The target is an archease domain-containing protein, and the binder is a 70-residue minibinder with three helices. The site combines a stretch of target helix with several strands and their adjoining loops.

Target sequence: MTELVRLRGHYKYRNDEVNVLSSWPRPTTADVGLRSFASSLARLFEETALGMQSYLLAEPIPKDSIHHSSVWTVQVSHHDDEMGLLLVKWLEEILYMDEVEEKWLVESTVKVDRNTEMIMLQAQVLWIASDEIKKEVEIKAVTRQDLVVSEVGHGVVLDSPWVEVPTFEGPGWYSDVVFDI

Starting binder sequence: NDDLLEELQELMSLVFEFIEEFFDDVTEEEFEDFRDRMRERAEEAKERGDESEAVDAFLELYREFKDAYR

Co-folded model of the target and the binder:
């Protein structure tokens, strides 16, 4: 039996059978979206990061992993869409640290500051060695397609068009991000 | 096992320092309550010989604290 994949990978399951079926016309890229909610902007960056890490995992992190602490920093110049761009930079940094530095983020605590030139994210990160985890999927890029980082006002209801994602009522924040797989 | 408890203590110390620096609305009493609950969880895990569960419990409790004060 082929291993089950996440609901978003439903077409992957059907395409795992190499040489069983005749060829099919298909898009060459599959998109995957992540919607996250939090009570504050900083918490949103933290929860979106955990959501991305959870999506990548094939199985739970080993219980006896040794945890390490580091400070990771990203920044963007001031821009009309600066919070979305900052989120993309943050997620890209997490992917970079895993793929290049072999550091797998398990928890973060984020502070967002600004000065006249830029907006900066500083994260205290708890990480484990990447060789201790198994990934189900690979993210090729964090895209800016349909990217959202937005506050939801008190009493405002954010309906979900997807069964997997709950309805959210503010006050709070939400993000939408699309990954290229 | 003793190495894992040392790692937990180091993680706790780092988190306590970060709370002091970045959490503006936390009272002394609230911080002390969090610290006491964390230490209680670590002692319970030590008594059971289940130190890896103490790290998981620490991260869960810290996330609850962040939700309450961030």
């Amino acid at each position: 039996m082929t291993e089950l994949v996440r609901l978003r990978g439903h077409y992957k399951y059907r395409n795992d059978e190499v040489n069983v079926l005749s060829s099919w016309p298909r898009p060459t890229t599959a998109d995957v979206g992540l919607r996250s909610f939090a009570s504050s902007l900083a918490r949103l960056f933290e929860e979106t990061a955990l959501g991305m890490q959870s999506y990548l995992l094939a199985e739970p992190i080993p219980k006896d992993s040794i945890h390490h602490s580091s400070v990771w920093t990203v920044q963007v110049s001031h821009h009309d869409d600066e919070m979305g761009l900052l989120l993309v930079k943050w997620l890209e940094e997490i992917l970079y640290m895993d793929e290049v530095e072999e550091k797998w983020l398990v928890e973060s605590t984020v502070k967002v500051d600004r000065n006249t030139e830029m907006i900066m994210l500083q994260a205290q990160v708890l990480w484990i060695a990447s060789d201790e985890i198994k990934k189900e999927v690979e993210i090729k890029a964090v895209t800016r397609q349909d990217l959202v980082v937005s506050e939801v006002g008190h009493g405002v209801v954010l309906d979900s068009p997807w069964v997997e994602v709950p309805t959210f009522e503010g006050p709070g924040w939400y993000s939408d991000v699309v990954f290229d797989i | 096992n003793d190495d894992l408890l040392e790692e937990l203590q180091e993680l706790m110390s780092l988190v306590f320092e970060f709370i002091e620096e970045f959490f503006d609305d936390v009272t002394e009493e609230e911080f002390e309550d969090f610290r006491d609950r964390m230490r209680e969880r670590a002692e319970e895990a030590k008594e059971r010989g289940d130190e890896s569960e103490a790290v998981d419990a620490f991260l869960e409790l810290y996330r609850e604290f962040k939700d309450a004060y961030r």

On the target, the helix presents Arg43, Glu46, Glu47 and Leu50, while the strands supply Glu107, Thr109, Lys111, Gln124 and Leu126, among others. A loop running from Lys63 to His67 also forms part of the site. All structures and binding outcomes described here are computational predictions, and none has been tested by experiment. Each candidate carries one edit to the template, meaning the best design so far, and is compared with it.

## Candidate 1: L4S

L4S puts a small polar side chain in place of Leu4, which sits in the binder's first helix without a steady target contact. The modelled interaction is essentially unchanged. Serine makes no lasting contact either, suggesting that the position matters little in the starting design, which remains the template.

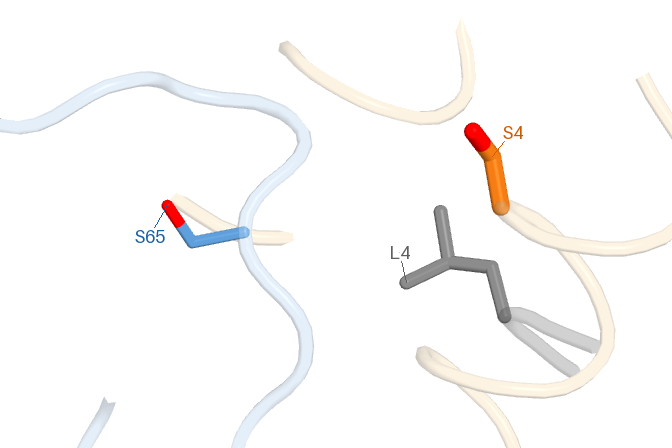
L4S near target Ser65, with the old side chain in gray, the new one in orange and the target in blue. In every panel, a dashed line is a polar contact in that particular model; the discussion ignores those that don't recur across predictions.

## Candidate 2: E7R

E7R reverses the charge of Glu7, a first-helix residue that rests against target Ile66. The modelled interaction gets much stronger. Arg7 keeps that contact and also reaches target Asp64, while binder Arg63 gains a contact with target Leu50. A long, positive side chain probably suits the neighbourhood of Asp64 better than an acid does, although no salt bridge appears. E7R is carried forward.

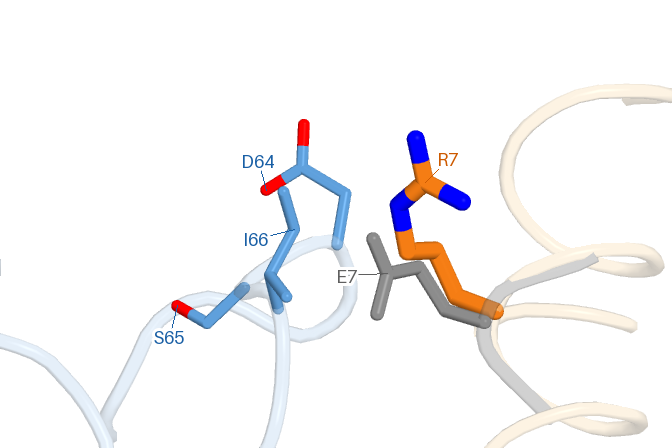
E7R beside target Asp64, Ser65 and Ile66, with the old binder overlaid on the new pose.

## Candidate 3: R35L

In the binder's second helix, R35L exchanges an arginine with no steady target contact for a hydrophobic residue. The result is a much weaker modelled interaction. Leu35 does not engage the target either, and binder Leu4 loses a contact it now makes with target Asp64 in the template. The contacts do not explain so large an effect, and Arg35 is retained.

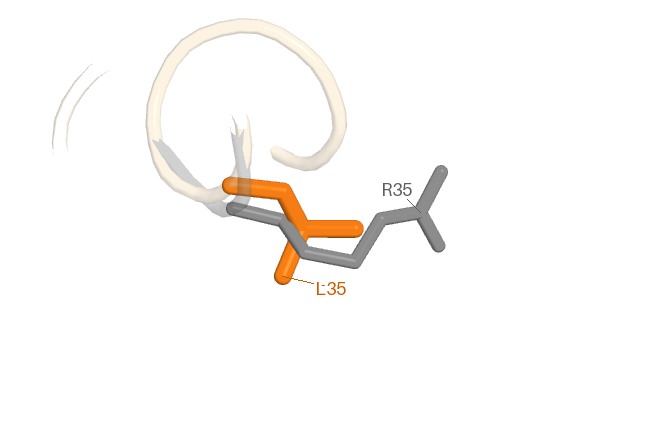
R35L with the old binder overlaid on the new pose and no target residue near enough to draw.

## Candidate 4: F18I

Phe18, in the binder's first helix, lies against target Ser69, Gln124 and Leu126, and F18I trades its ring for a smaller, branched side chain. This strengthens the modelled interaction. Ile18 keeps target Gln124 and Leu126 and meets Thr109 in place of Ser69, while the backbone of binder Phe22 gains a hydrogen bond to target Lys111. The more compact group may let the helix settle better against the strands. F18I joins E7R in the template.

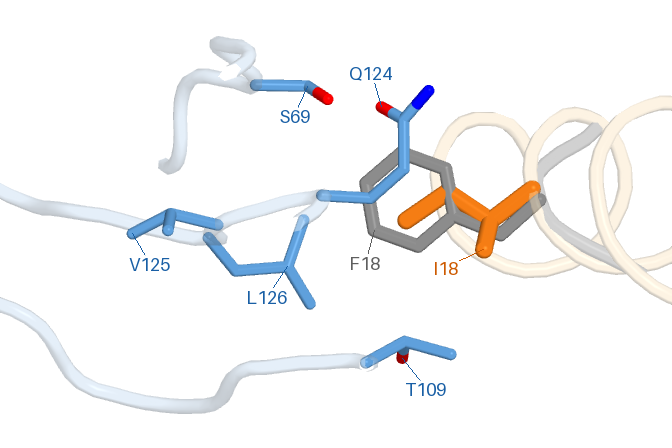
F18I among target Ser69, Thr109, Gln124, Val125 and Leu126.

## Candidate 5: K66R

K66R alters a well-connected residue of the binder's third helix. Lys66 forms salt bridges with target Glu46 and Glu107, hydrogen bonds to the Ser108 backbone, and lies against Glu46 and the like-charged Arg43. With arginine, the modelled interaction becomes much weaker.

The salt bridges and hydrogen bond survive, but the side chain now leans on target Thr109 rather than Arg43. Binder Ile18 loses target Thr109, binder Arg63 loses target Leu50, and binder Asp67 and Arg70 draw close to target Arg43, the latter bringing like charges together. The bulkier guanidinium group seems to disturb its neighbours, so Lys66 stays.

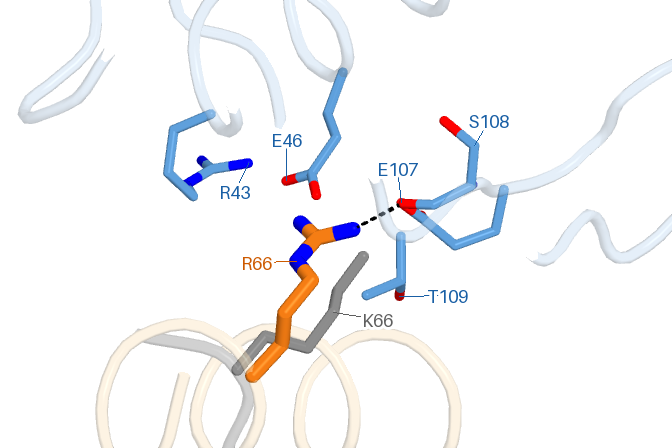
K66R with target Arg43, Glu46, Glu107, Ser108 and Thr109, the old binder superposed on the new pose.

## Candidate 6: V15F

V15F enlarges Val15, a first-helix residue that only grazes target Leu126. The modelled interaction weakens sharply. Phe15 makes fuller contact with Leu126, but binder Leu4 loses target Lys63 and Asp64, and binder Leu14 loses target His68. The ring may prop the helix away from the target, gaining one contact at the expense of others. The template keeps Val15.

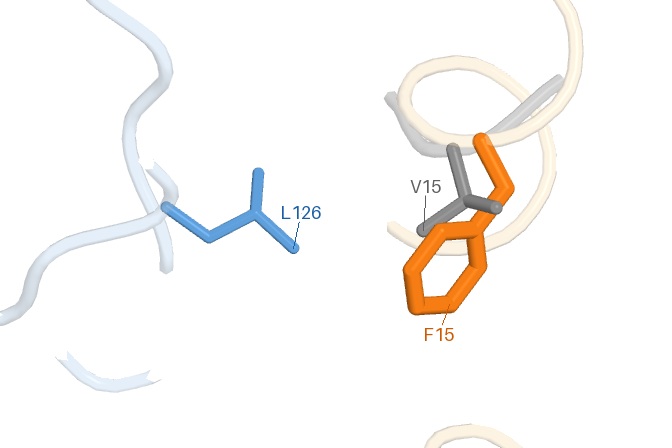
V15F next to target Leu126.

## Candidate 7: F22A

At the end of the binder's first helix, Phe22 spreads over target Thr109, Val110, Lys111, Gln122 and Gln124, and its backbone hydrogen bonds to Lys111. F22A removes the ring, and the modelled interaction gets weaker. Ala22 merely brushes target Thr109, Lys111 and Gln124, and the hydrogen bond is gone. A methyl group is probably too small to cover this strand surface, and the edit is dropped.

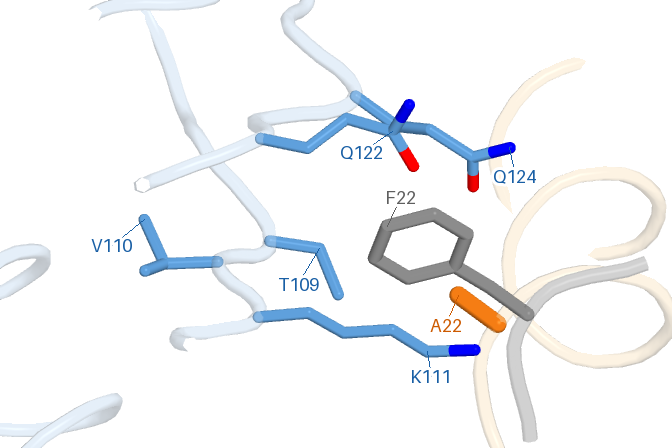
F22A facing target Thr109, Val110, Lys111, Gln122 and Gln124.

## Candidate 8: F23Y

F23Y adds a hydroxyl to Phe23, a binder loop residue in contact with target Thr109. A weaker modelled interaction follows. Tyr23 still touches Thr109, but neighbouring binder Phe22 loses target Gln122. Accommodating the hydroxyl may shift the two rings without supplying a hydrogen bond to the target in return. Phe23 is kept.

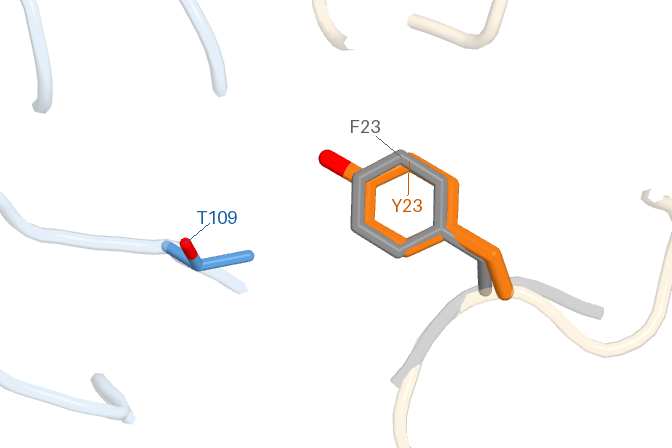
F23Y beside target Thr109, with the old binder overlaid on the new pose.

## Candidate 9: S52E

Ser52 of the binder's third helix touches target Lys63, and S52E makes it longer and negatively charged. The modelled interaction grows stronger. Glu52 keeps the contact, binder Val55 now also meets Lys63, and binder Leu59 meets target Glu107. Attraction to the lysine may help seat the helix, though the pair forms no salt bridge. The template becomes E7R+F18I+S52E.

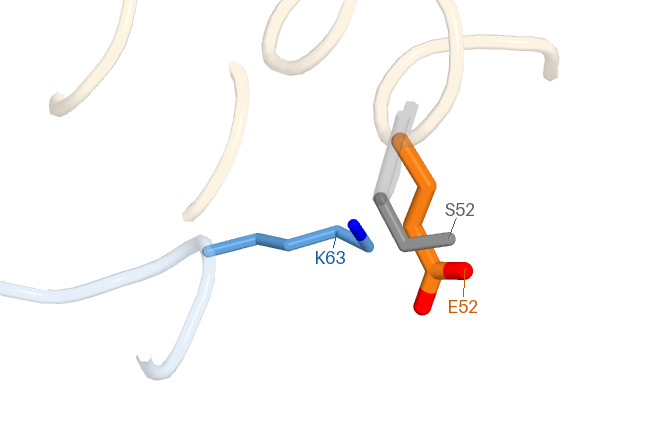
S52E next to target Lys63.

## Candidate 10: E30V

E30V replaces Glu30, a second-helix residue with no lasting target contact, with a nonpolar one. The modelled interaction holds about level. Val30 likewise has no steady partner, which probably accounts for the tolerance, although the backbone of binder Arg70 loses its hydrogen bond to target Ser40. The template is unchanged.

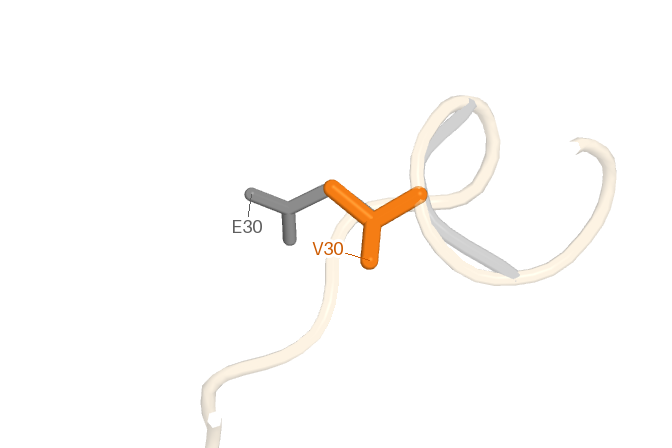
E30V with the old binder superposed on the new pose and no target residue close enough to show.

## Candidate 11: K66R

K66R is now applied to the template containing Glu52, where binder Lys66 still engages target Arg43, Glu46, Glu107 and the Ser108 backbone. Once more the modelled interaction is much weaker. Arg66 keeps the polar contacts and moves onto target Thr109, with the same changes elsewhere as before, and binder Leu59 additionally loses target Glu107. The repetition suggests that lysine's shape matters here as well as its charge, and lysine remains.

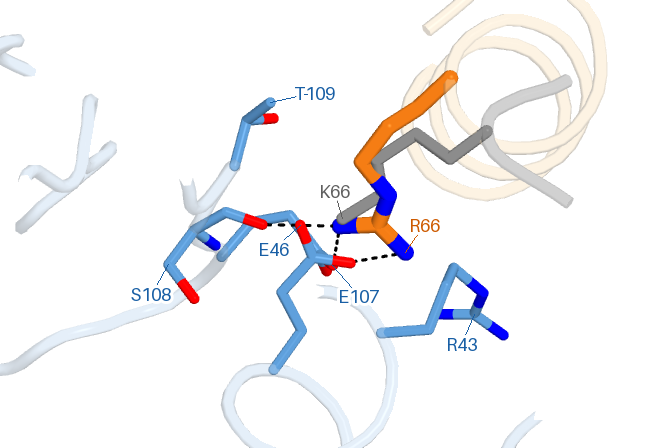
K66R among target Arg43, Glu46, Glu107, Ser108 and Thr109.

## Candidate 12: L59H

L59H places a polar ring in the binder's third helix, where Leu59 lies along target Glu107. The edit weakens the modelled interaction. His59 gives up Glu107 and makes only a glancing contact with target His67. Leucine probably fits the nonpolar stem of the glutamate better than a flat imidazole does, and it stays in the template.

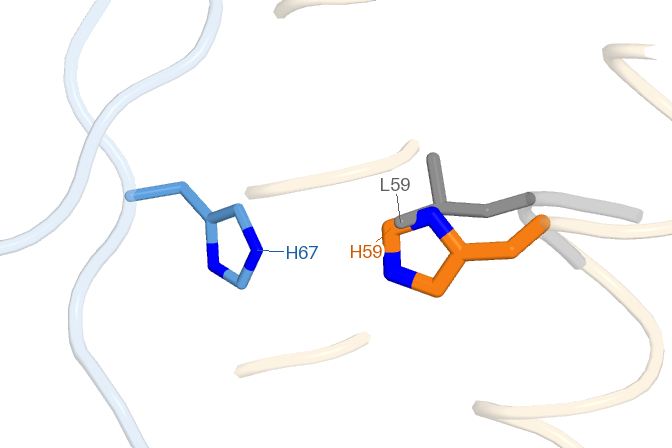
L59H near target His67, with the old binder overlaid on the new pose.

## Candidate 13: D56Y

Binder Asp56, also in the third helix, contacts target Lys63 and forms a salt bridge with it. D56Y substitutes a large neutral ring, and the modelled interaction gets far weaker. Tyr56 turns to target Pro60 and Ile61, hydrogen bonding to the Ile61 backbone. Binder Glu52 loses target Lys63, and binder Leu4 loses target Asp64. The new contacts apparently cannot replace the charge pair at this loop, so Asp56 is retained.

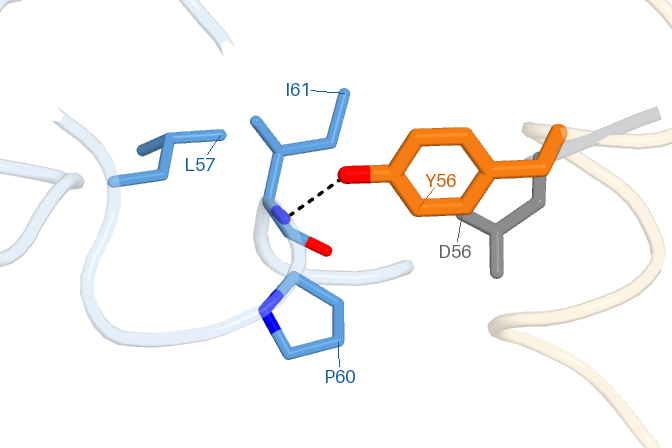
D56Y with target Leu57, Pro60 and Ile61, the old binder superposed on the new pose.

## Candidate 14: R63E

R63E reverses the charge of binder Arg63, a third-helix residue that touches target Leu50 and forms a salt bridge with Glu107. The modelled interaction is greatly weakened. Glu63 finds salt bridges with target Arg8 and Arg43 but places its negative charge near Glu107. Binder Leu59 loses target Glu107, and binder Lys66 no longer nestles against target Glu46. Repulsion and looser packing probably outweigh the new pairings, and the edit is discarded.

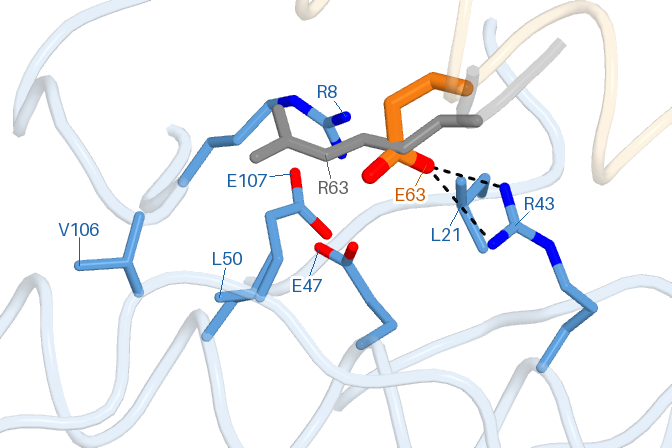
R63E surrounded by target residues including Arg8, Arg43, Glu47, Leu50 and Glu107.

## Candidate 15: V55D

V55D introduces an acid at Val55, which rests against target Lys63 from the binder's third helix. The modelled interaction comes out much weaker. Despite its complementary charge, Asp55 hardly reaches the lysine. Binder Leu4 loses target Lys63, and target Lys111 loses both its hydrogen bond with binder Phe22 and its salt bridge with binder Asp24. Another acid beside binder Glu52 and Asp56 may cause repulsion or be costly to shield from water. Val55 stays.

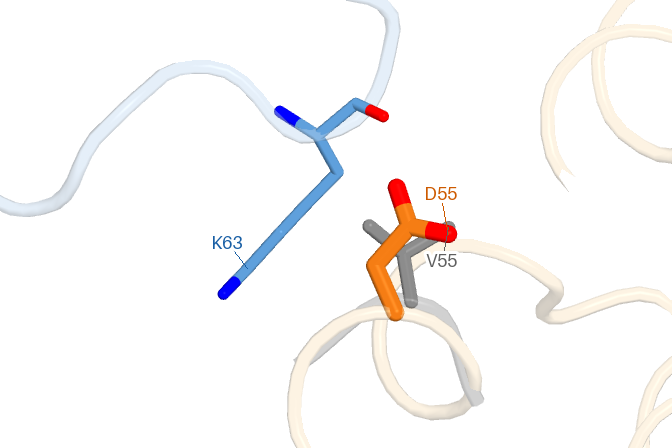
V55D near target Lys63, with the old binder overlaid on the new pose.

## Candidate 16: V55T

V55T replaces the same valine, in contact with target Lys63, with a neutral polar residue of similar shape. There is no appreciable change in the modelled interaction. Thr55 only skims target Lys63 and His67, binder Glu52 loses Lys63, and binder Arg70 loses its hydrogen bond to target Ser40. Since threonine also loosens the lysine contact, aspartate's penalty more likely comes from its charge or shape. The template keeps valine.

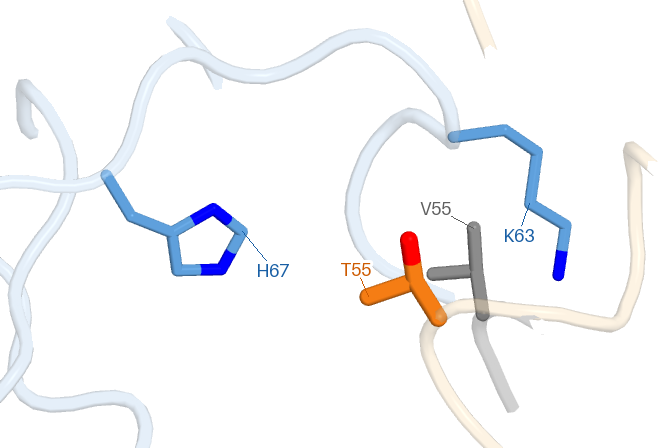
V55T beside target Lys63 and His67, with the old binder superposed on the new pose.

## Candidate 17: L14E

Leu14 of the binder's first helix sits against target His67, His68 and Leu126, and L14E puts a charge in its place. This leaves the modelled interaction much weaker. Glu14 exchanges those contacts for a hydrogen bond to target Ser69. Target Thr109 meets binder Lys66 instead of Ile18, binder Leu59 loses target Glu107, and binder Arg70 loses its bond to target Ser40. A hydrogen bond seems a poor substitute for nonpolar packing here, and Leu14 is retained.

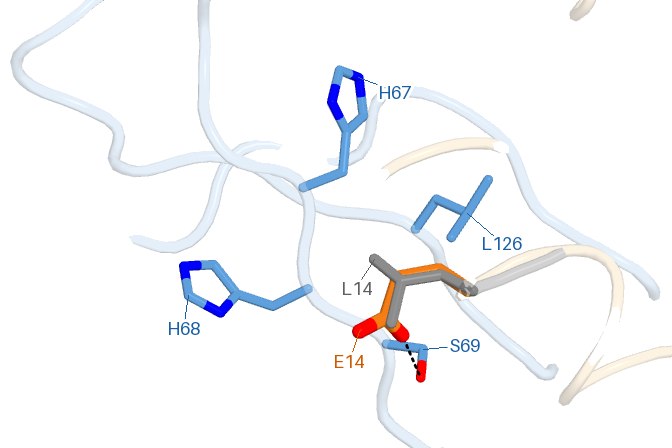
L14E with target His67, His68, Ser69 and Leu126, the old binder overlaid on the new pose.

## The resulting design

The best design is candidate 9, E7R+F18I+S52E. Its interface is predicted with confidence, and its modelled interaction is much stronger than that of the starting binder.

Final binder sequence: NDDLLERLQELMSLVFEIIEEFFDDVTEEEFEDFRDRMRERAEEAKERGDEEEAVDAFLELYREFKDAYR

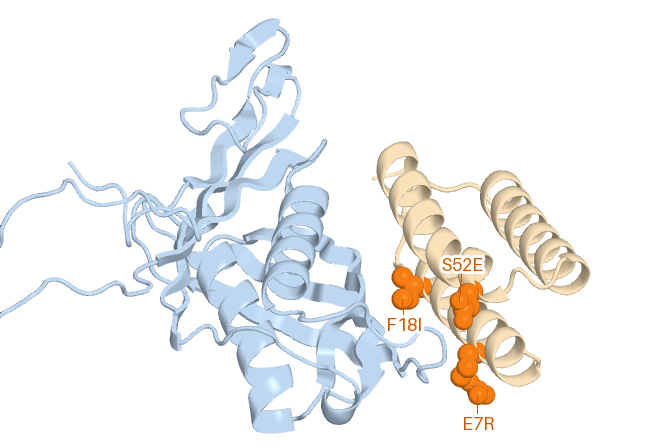
The whole final complex, with the target in pale blue, the binder in pale orange and the side chains changed by E7R+F18I+S52E as orange spheres.

Along the binder's first helix and the following loop, the predictions favor nonpolar side chains of closely matched size. Binder Leu14 covers target His67, His68 and Leu126, while a compact Ile18 and the rings of Phe22 and Phe23 on the binder cover the strands around target Thr109. At the target loop they favor complementary charges, with binder Arg7 near target Asp64, and binder Glu52 and Asp56 around target Lys63, supported by a neutral valine or threonine at binder position 55. Further along the third helix, binder Leu59, Arg63 and Lys66 converge on target Glu107, with the lysine also pairing with target Glu46.

The predictions disfavor acids at binder positions 14, 55 and 63, a bulky ring at 15, alanine at 22, tyrosine at 23 or 56, histidine at 59 and arginine at 66. They also disfavor leucine at 35, for reasons the contacts leave open. Overall, they favor edits that add contacts while leaving the surrounding packing and charge pairs intact.